Designing a minibinder against an SRPBCC domain-containing protein

The target is an SRPBCC domain-containing protein from Balneolaceae, with this sequence: MSRPNDHAIEVSKVINADKPAIFKALIDNNIMEKWFYAGPDGWSASVDADVKTGGSFKIDMIGDEETYTHTGEYKEVIENEKIVFTWNSQAVEDTLVTITLNSVDGGTEVKLVHDFMPNEQMQTNHTNGWTAILERLAAAA

We start from this 76-residue minibinder: GEESGEEEAEEELEAFRFYSFLINQVSRALRRVRRYREENGDSEEAERMERILERILRRLRRIFRRYERRMWQGDD

A model of the two together, with the target as the first chain:
């Protein structure tokens, strides 16, 4: 069952950088390892991503004593504009993340929509997770 | 019920940020003490301070793990 519930969350942040700089941070494995986690500064992620339409990824958010593994497939990659990928983990399956970049006053709006969430608890948990991650992206860009 | 769901979510994110900040501060302090000992040799006071900071850090990380797990796996 690919779409049991029509639940989506949206998280956004305006980052003081241009679209090419932010896009590079979204696709470069080494840069992603600096921001693709929610934990304290100096913790890490392990990123193995082939960022192109049809490419796959494995992102390990390395926590204190546990590693939180996420996998998926890139459905659409448009340079400097948009990245769409599936998002699978222990908590959710067959969910979809869409990141869009829009020029605005103060820089670039990074908007993340995470669709097909299974319930309200997962919506809340991932809203908090993505909020923390976008704060790291802003610091890394 | 549901009347406090948004407030609870915001409180969890604030706690997560707070414990992340504390872990960063204690980790920085611990590195400074370790560097002091490496550069200046051991003293009973420096050794005790390192043990205290290590104990505090372990406790903070244990609390933090509950928030971290909830964020990506749900309730433990």
């Amino acid at each position: 069952m690919s779409r049991p519930n029509d639940h989506a969350i949206e998280v956004s942040k305006v980052i003081n950088a241009d679209k090419p700089a932010i896009f590079k941070a979204l696709i470069d494995n080494n840069i992603m390892e600096k921001w693709f986690y929610a934990g304290p500064d100096g913790w890490s992620a392990s990123v193995d991503a082939d960022v192109k339409t049809g490419g796959s990824f494995k992102i390990d958010m390395i926590g204190d004593e546990e590693t939180y593994t996420h996998t998926g497939e890139y459905k659409e990659v448009i340079e400097n504009e948009k990245i769409v990928f599936t998002w699978n983990s222990q908590a959710v399956e067959d969910t979809l993340v869409t990141i869009t970049l829009n020029s605005v006053d103060g820089g670039t709006e990074v908007k993340l929509v995470h669709d097909f969430m299974p319930n309200e608890q997962m919506q809340t948990n991932h809203t908090n997770g993505w909020t923390a991650i976008l704060e790291r992206l802003a610091a890394a860009a | 019920g549901e009347e406090s769901g948004e407030e609870e979510a915001e409180e969890e994110l604030e706690a997560f940020r707070f414990y992340s900040f504390l872990i960063n501060q204690v980790s920085r302090a611990l590195r400074r003490v370790r560097r002091y000992r490496e550069e200046n040799g051991d003293s009973e006071e420096a050794e005790r301070m390192e043990r205290i900071l290590e104990r505090i850090l372990r406790r903070l990380r244990r609390i933090f793990r509950r928030y971290e797990r909830r964020m990506w796996q749900g309730d433990d």

Every structure and every change in binding here comes from prediction, and none has been measured.

The first mutant, Glu68→Asp/Gly74→Tyr, ranks far lower than the starting design, our initial template. Binder Glu68, in the second helix, rests against target Tyr68, while loop residue Gly74 grazes target Met122 and Asn125. The mutant cannot be placed reliably on the target. A bulky ring may fit poorly where glycine was, or the shorter acid may be responsible.

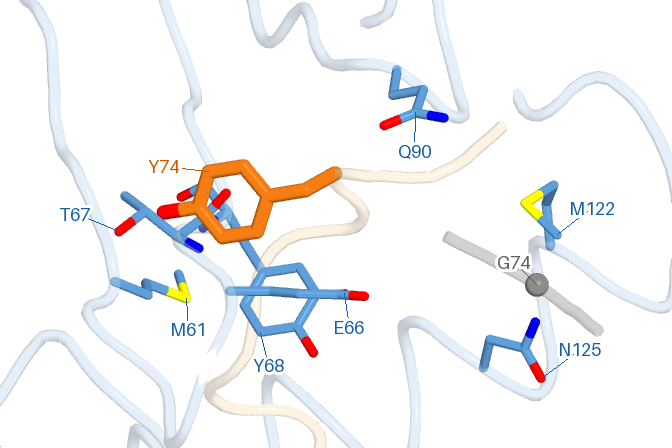
Gly74→Tyr overlaid on the template's pose near target Tyr68, Met122 and Asn125, with the old side chain gray, the new one orange and target residues blue. Each close-up shows one of several predicted models, with close polar atoms joined by dashes; the text follows the consensus of the predictions, so the two can differ.

With Phe16→Tyr/Glu68→Val, predicted binding is greatly improved. In the binder's first helix, Phe16 touches only target Ala38. Tyrosine keeps that contact, reaches target Gly39 and Ala132, and hydrogen bonds to the Gly39 backbone, presumably through its added hydroxyl. Valine stays against target Tyr68 and adds target Trp43, aromatic neighbors that plausibly prefer a nonpolar group to an acid. Either substitution could supply the gain, and both enter the template.

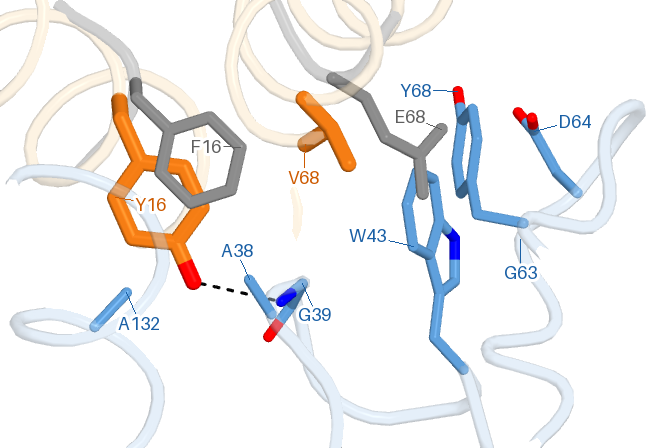
Phe16→Tyr/Glu68→Val with target Ala38, Gly39, Trp43, Tyr68 and Ala132.

Glu2→Arg/Arg70→Met leaves predicted binding essentially unchanged. Binder position 2, in the opening loop, has no lasting contact either way. Position 70 hydrogen bonds to target Asn125 through its backbone, which probably explains why another side chain will serve. We keep the template.

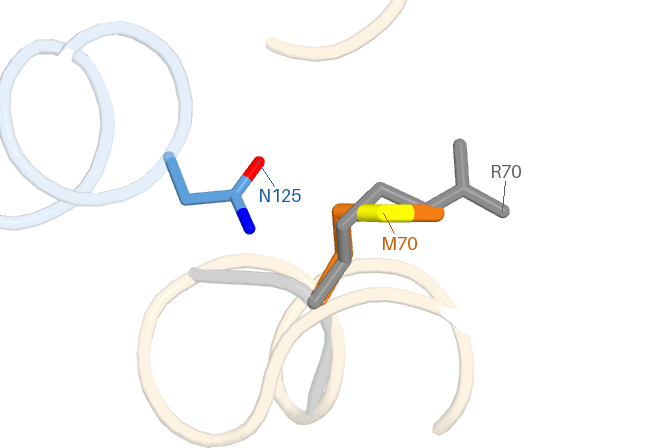
Arg70→Met beside target Asn125.

Next comes Leu13→Gln/Met71→Lys, which is predicted to impair binding severely. Binder Leu13 lies against target Asn128 and Thr131, and binder Met71 against Asn128 and Gly129 of the same target helix. In the mutant the binder sits differently, with Gln13 disengaged and Lys71 just brushing target Gln90. Polar side chains are costly to remove from water, so these may be poorly suited to covering that helix.

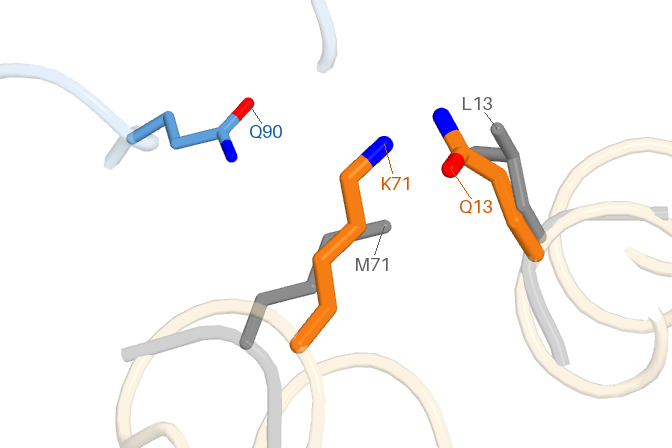
Leu13→Gln/Met71→Lys with target Gln90, the earlier binder overlaid on the mutant's pose.

The mutant Leu13→Phe/Tyr16→Ala ranks lower. Phenylalanine retains the leucine's contacts and adds target Ala132, but alanine gives up everything the tyrosine provides, including the hydrogen bond to target Gly39. The missing tyrosine is the likelier cause, although the pair does not isolate it.

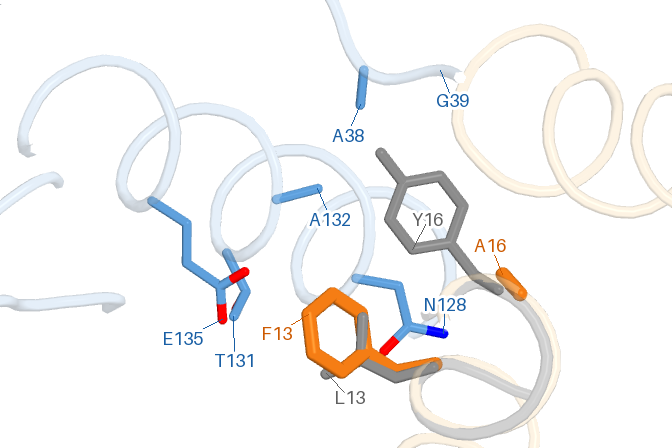
Leu13→Phe/Tyr16→Ala with target Ala38, Gly39, Asn128, Thr131 and Ala132.

For Glu12→Val/Ser20→Met/Arg69→Tyr/Met71→Gln, predicted binding is sharply reduced. Binder Glu12 and Ser20 only skim the target, whereas Arg69 forms a salt bridge with target Glu66 and Met71 covers target Asn128 and Gly129. Losing that charge and that nonpolar cover could both matter, but the mutant yields no dependable complex to inspect.

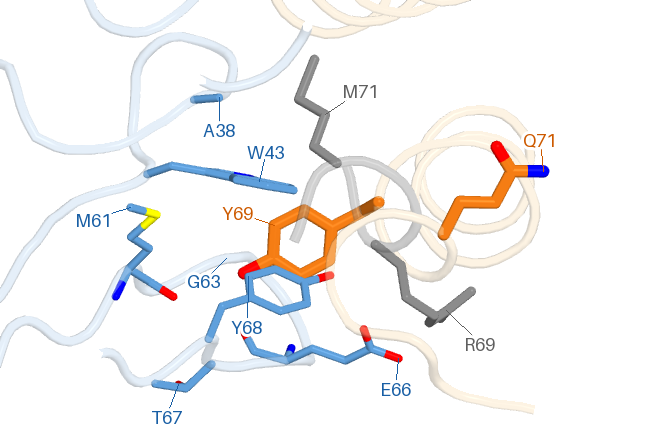
Arg69→Tyr/Met71→Gln superimposed on the template's pose, with target Ala38, Trp43, Glu66 and Tyr68.

Leu13→Glu/Arg65→Tyr ranks far lower, and its placement is uncertain. In the template, binder Arg65 pairs with two acids in a target loop, Asp64 and Glu65. Tyrosine cannot make those salt bridges, and glutamate brings a charge to where leucine meets the target helix. Either could account for the drop.

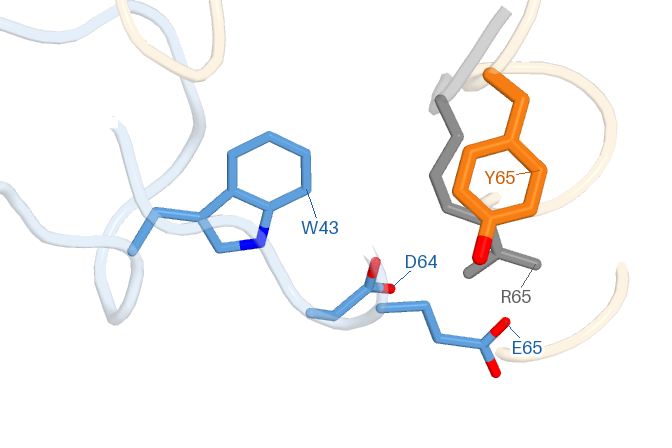
Arg65→Tyr laid over the template's pose beside target Trp43, Asp64 and Glu65.

Now take Glu10→Arg/Glu12→Pro, which is predicted to impair binding greatly. Binder position 10 has no stable contact and position 12 only grazes target Asn128, before and after. What disappears is the backbone hydrogen bond from binder Ala9 to target Asn128. Proline lacks the amide hydrogen a helix relies on, so it may distort this stretch of the first helix and disturb a neighbor's contact.

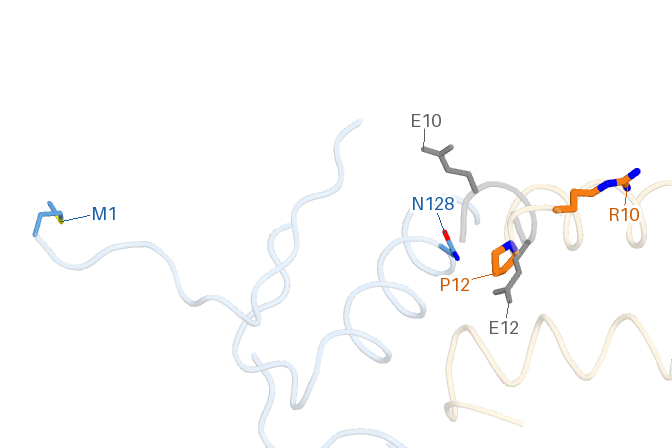
Glu10→Arg/Glu12→Pro with target Met1 and Asn128.

With Met71→Asn/Trp72→Thr, predicted binding is much reduced, and no convincing arrangement emerges. Binder Trp72, late in the second helix, nestles among target Met61, Tyr68, His70, His126, Gly129, Trp130 and Ile133. Threonine is probably too small to fill this largely aromatic and nonpolar pocket, though the loss of the adjacent methionine may contribute too.

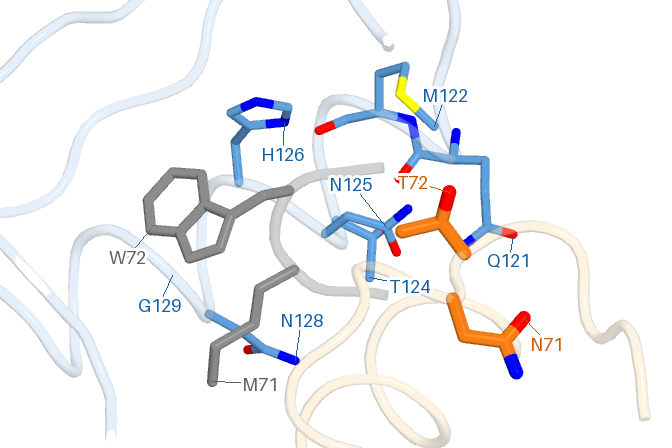
Met71→Asn/Trp72→Thr overlaid on the template's pose near target Asn125, His126, Asn128 and Gly129.

Gly5→Ile/Glu47→Arg/Phe64→His/Asp75→Pro ranks higher. Where glycine makes no lasting contact, binder Ile5 leans on target Glu120 and Thr124. In the binder's closing loop, Pro75 settles against target Met122, replacing an aspartate that brushes target Gln121. Histidine keeps the phenylalanine's contacts with target Gly39, Pro40 and Trp43, and binder position 47 stays out of the interface. Added nonpolar contact near both ends of the chain is a reasonable explanation, and all four substitutions join the template.

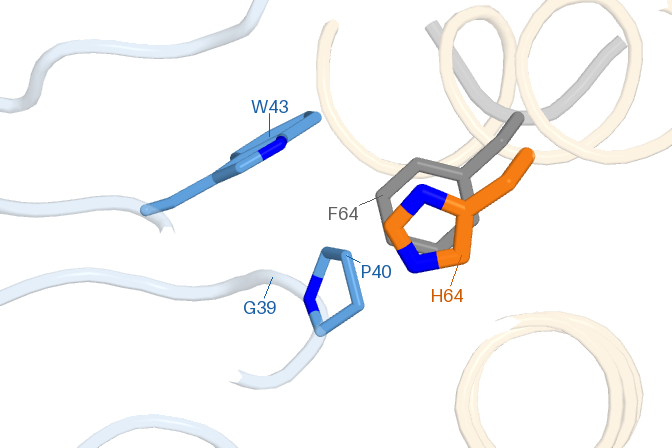
Phe64→His with target Gly39, Pro40 and Trp43.

Against this template, Asn24→Ser/Asn40→Glu ranks lower. Binder Asn24, in the first helix, hydrogen bonds to both the backbone and the side chain of target Asp41, while the shorter serine scarcely reaches that loop. Binder position 40 has no persistent contact in either form, so the lost hydrogen bonds are the more likely cause.

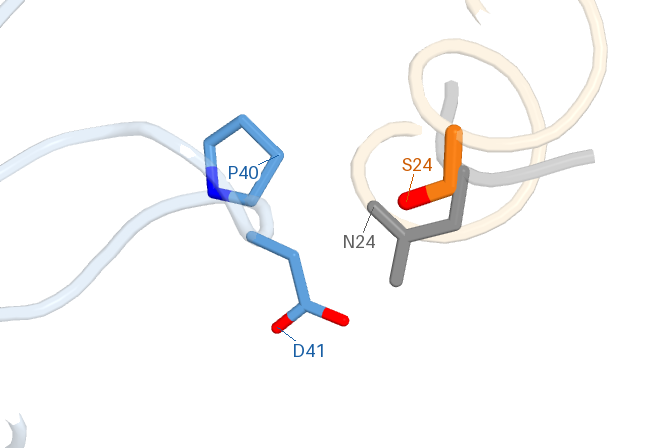
Asn24→Ser beside target Pro40 and Asp41.

Arg61→Asn/Met71→Phe is predicted to impair binding severely, leaving no reliable model of the complex. Binder Arg61 makes only glancing contact with target Asp64, though its charge may still help. Binder Met71 lies against the target helix at Gly129, where a rigid ring may not fit as a flexible chain does. If so, being nonpolar is not enough here.

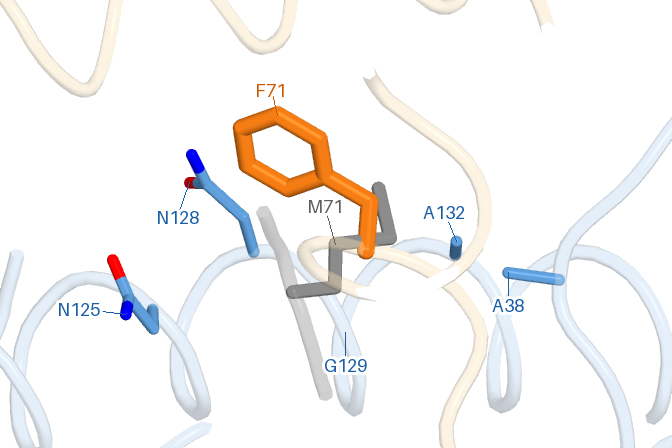
Met71→Phe superimposed on the template's pose among target Ala38, Asn128, Gly129 and Ala132.

For Ile5→Val/Leu13→Tyr/Arg65→Ala/Arg70→Ser, predicted binding is reduced. Valine keeps the isoleucine's partners, and binder Tyr13 gains hydrogen bonds to target Glu135 and the backbone of target Ala132. However, Ala65 trades salt bridges to target Asp64 and Glu65 for contact with target Trp43, and Ser70 drops a hydrogen bond to target Gln121. Binder Asn24 also lets go of target Asp41. The losses appear to outweigh the gains.

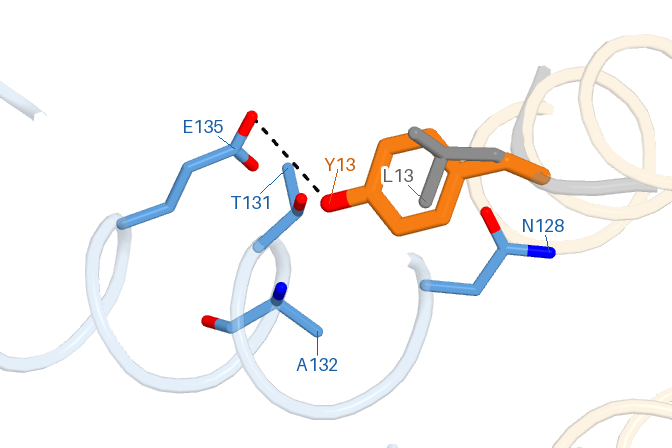
Leu13→Tyr with target Asn128, Thr131, Ala132 and Glu135.

The mutant Ile5→Val/Glu6→Arg/Tyr16→Thr/Arg69→Met ranks far lower and cannot be positioned with confidence. Binder Glu6 sits near target Glu120, so arginine might be expected to relieve a repulsion. But threonine lacks the tyrosine's reach toward target Gly39, and methionine cannot form a salt bridge with target Glu66, which may matter more.

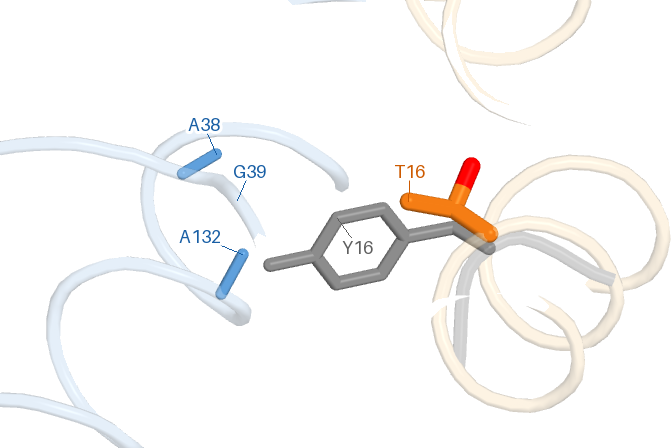
Tyr16→Thr laid over the template's pose near target Ala38, Gly39 and Ala132.

Asn24→Asp/Gln73→Glu is predicted to impair binding. Each substitution turns an amide into an acid of similar shape. Binder Asp24 loses the hydrogen bonds to target Asp41 and now faces it with a like charge. Binder Glu73 still touches target Tyr68, but lies close to target Glu66. Repulsion from these acidic loops is the natural reading.

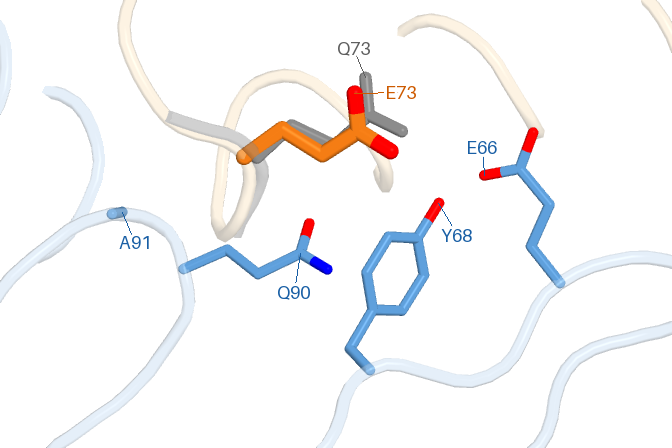
Gln73→Glu with target Glu66, Tyr68, Gln90 and Ala91.

With Glu3→Leu/Glu12→Asp, predicted binding is improved. Binder position 3, in the opening loop, holds no contact before or after, and position 12 still only grazes target Asn128. Elsewhere, binder His64 even loses touch with target Gly39 and Pro40. The contacts do not explain this gain, but both substitutions pass into the template.

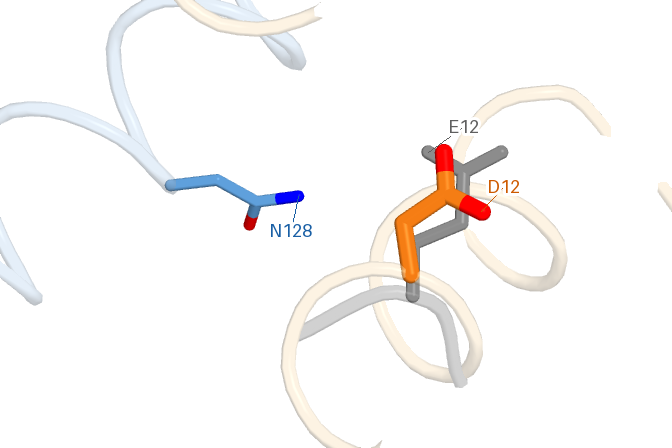
Glu12→Asp beside target Asn128.

Leu13→Thr/Arg61→Glu/Arg65→Lys/Gln73→Ala ranks far lower, with no trustworthy placement. Threonine offers less nonpolar surface to target Asn128 and Thr131, and glutamate puts an acid where arginine rests on target Asp64. Lysine preserves the charge that pairs with target Glu65, but alanine cannot make the glutamine's hydrogen bond to target Gln90. Several of these changes may share the blame.

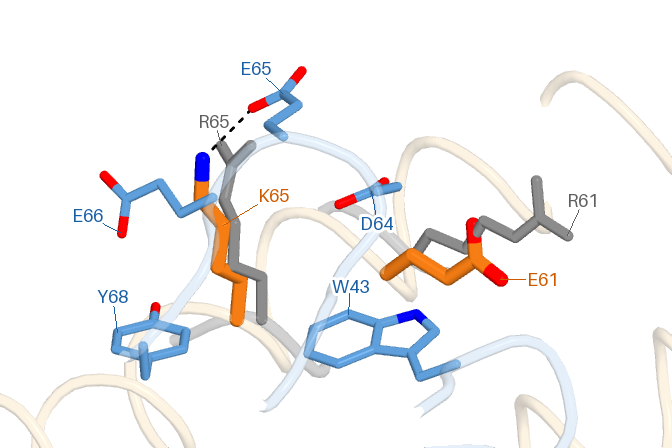
Arg61→Glu/Arg65→Lys overlaid on the template's pose near target Asp64, Glu65 and Glu66.

The best design therefore carries Glu3→Leu/Gly5→Ile/Glu12→Asp/Phe16→Tyr/Glu47→Arg/Phe64→His/Glu68→Val/Asp75→Pro. It ranks far higher than the starting design, and its interface is predicted with confidence. Here is its sequence: GELSIEEEAEEDLEAYRFYSFLINQVSRALRRVRRYREENGDSEEARRMERILERILRRLRRIHRRYVRRMWQGPD

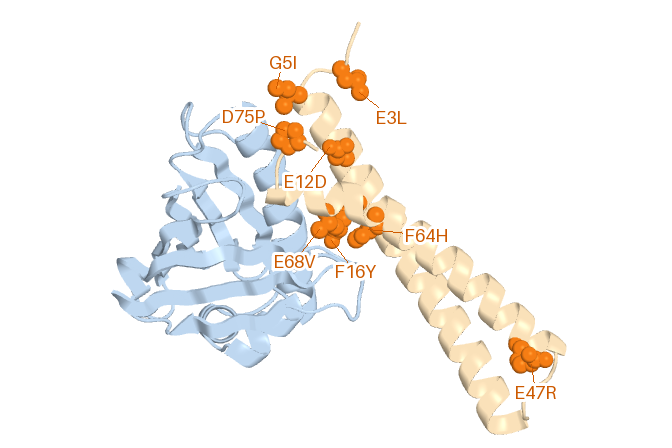
The whole final complex, with the target pale blue, the binder pale orange and side chains that differ from the start as orange spheres.

So what does this target want from a binder? The predictions favor tryptophan at binder position 72, in the pocket lined by target Met61, Tyr68, His126 and Ile133, with a flexible, nonpolar methionine beside it at 71. Along the target helix they favor nonpolar cover from binder Ile5 and Leu13. Mutants with an aromatic residue at 13 lose less than those with a polar, nonaromatic one. Binder Tyr16 supplies both a ring and a hydrogen bond to target Gly39, while compact Val68 and Pro75 meet target Tyr68 and Met122, respectively.

Toward the target's acidic loops, the predictions favor neutral amides at binder positions 24 and 73, hydrogen bonding to target Asp41 and Gln90, and arginines at binder positions 61, 65 and 69, facing target Asp64, Glu65 and Glu66. They disfavor new acids beside those loops, small side chains at binder positions 16 and 72, polar or rigid replacements for Met71, and proline at position 12 in the first helix. Because every mutant combines substitutions, each of these preferences remains an inference about predicted binding.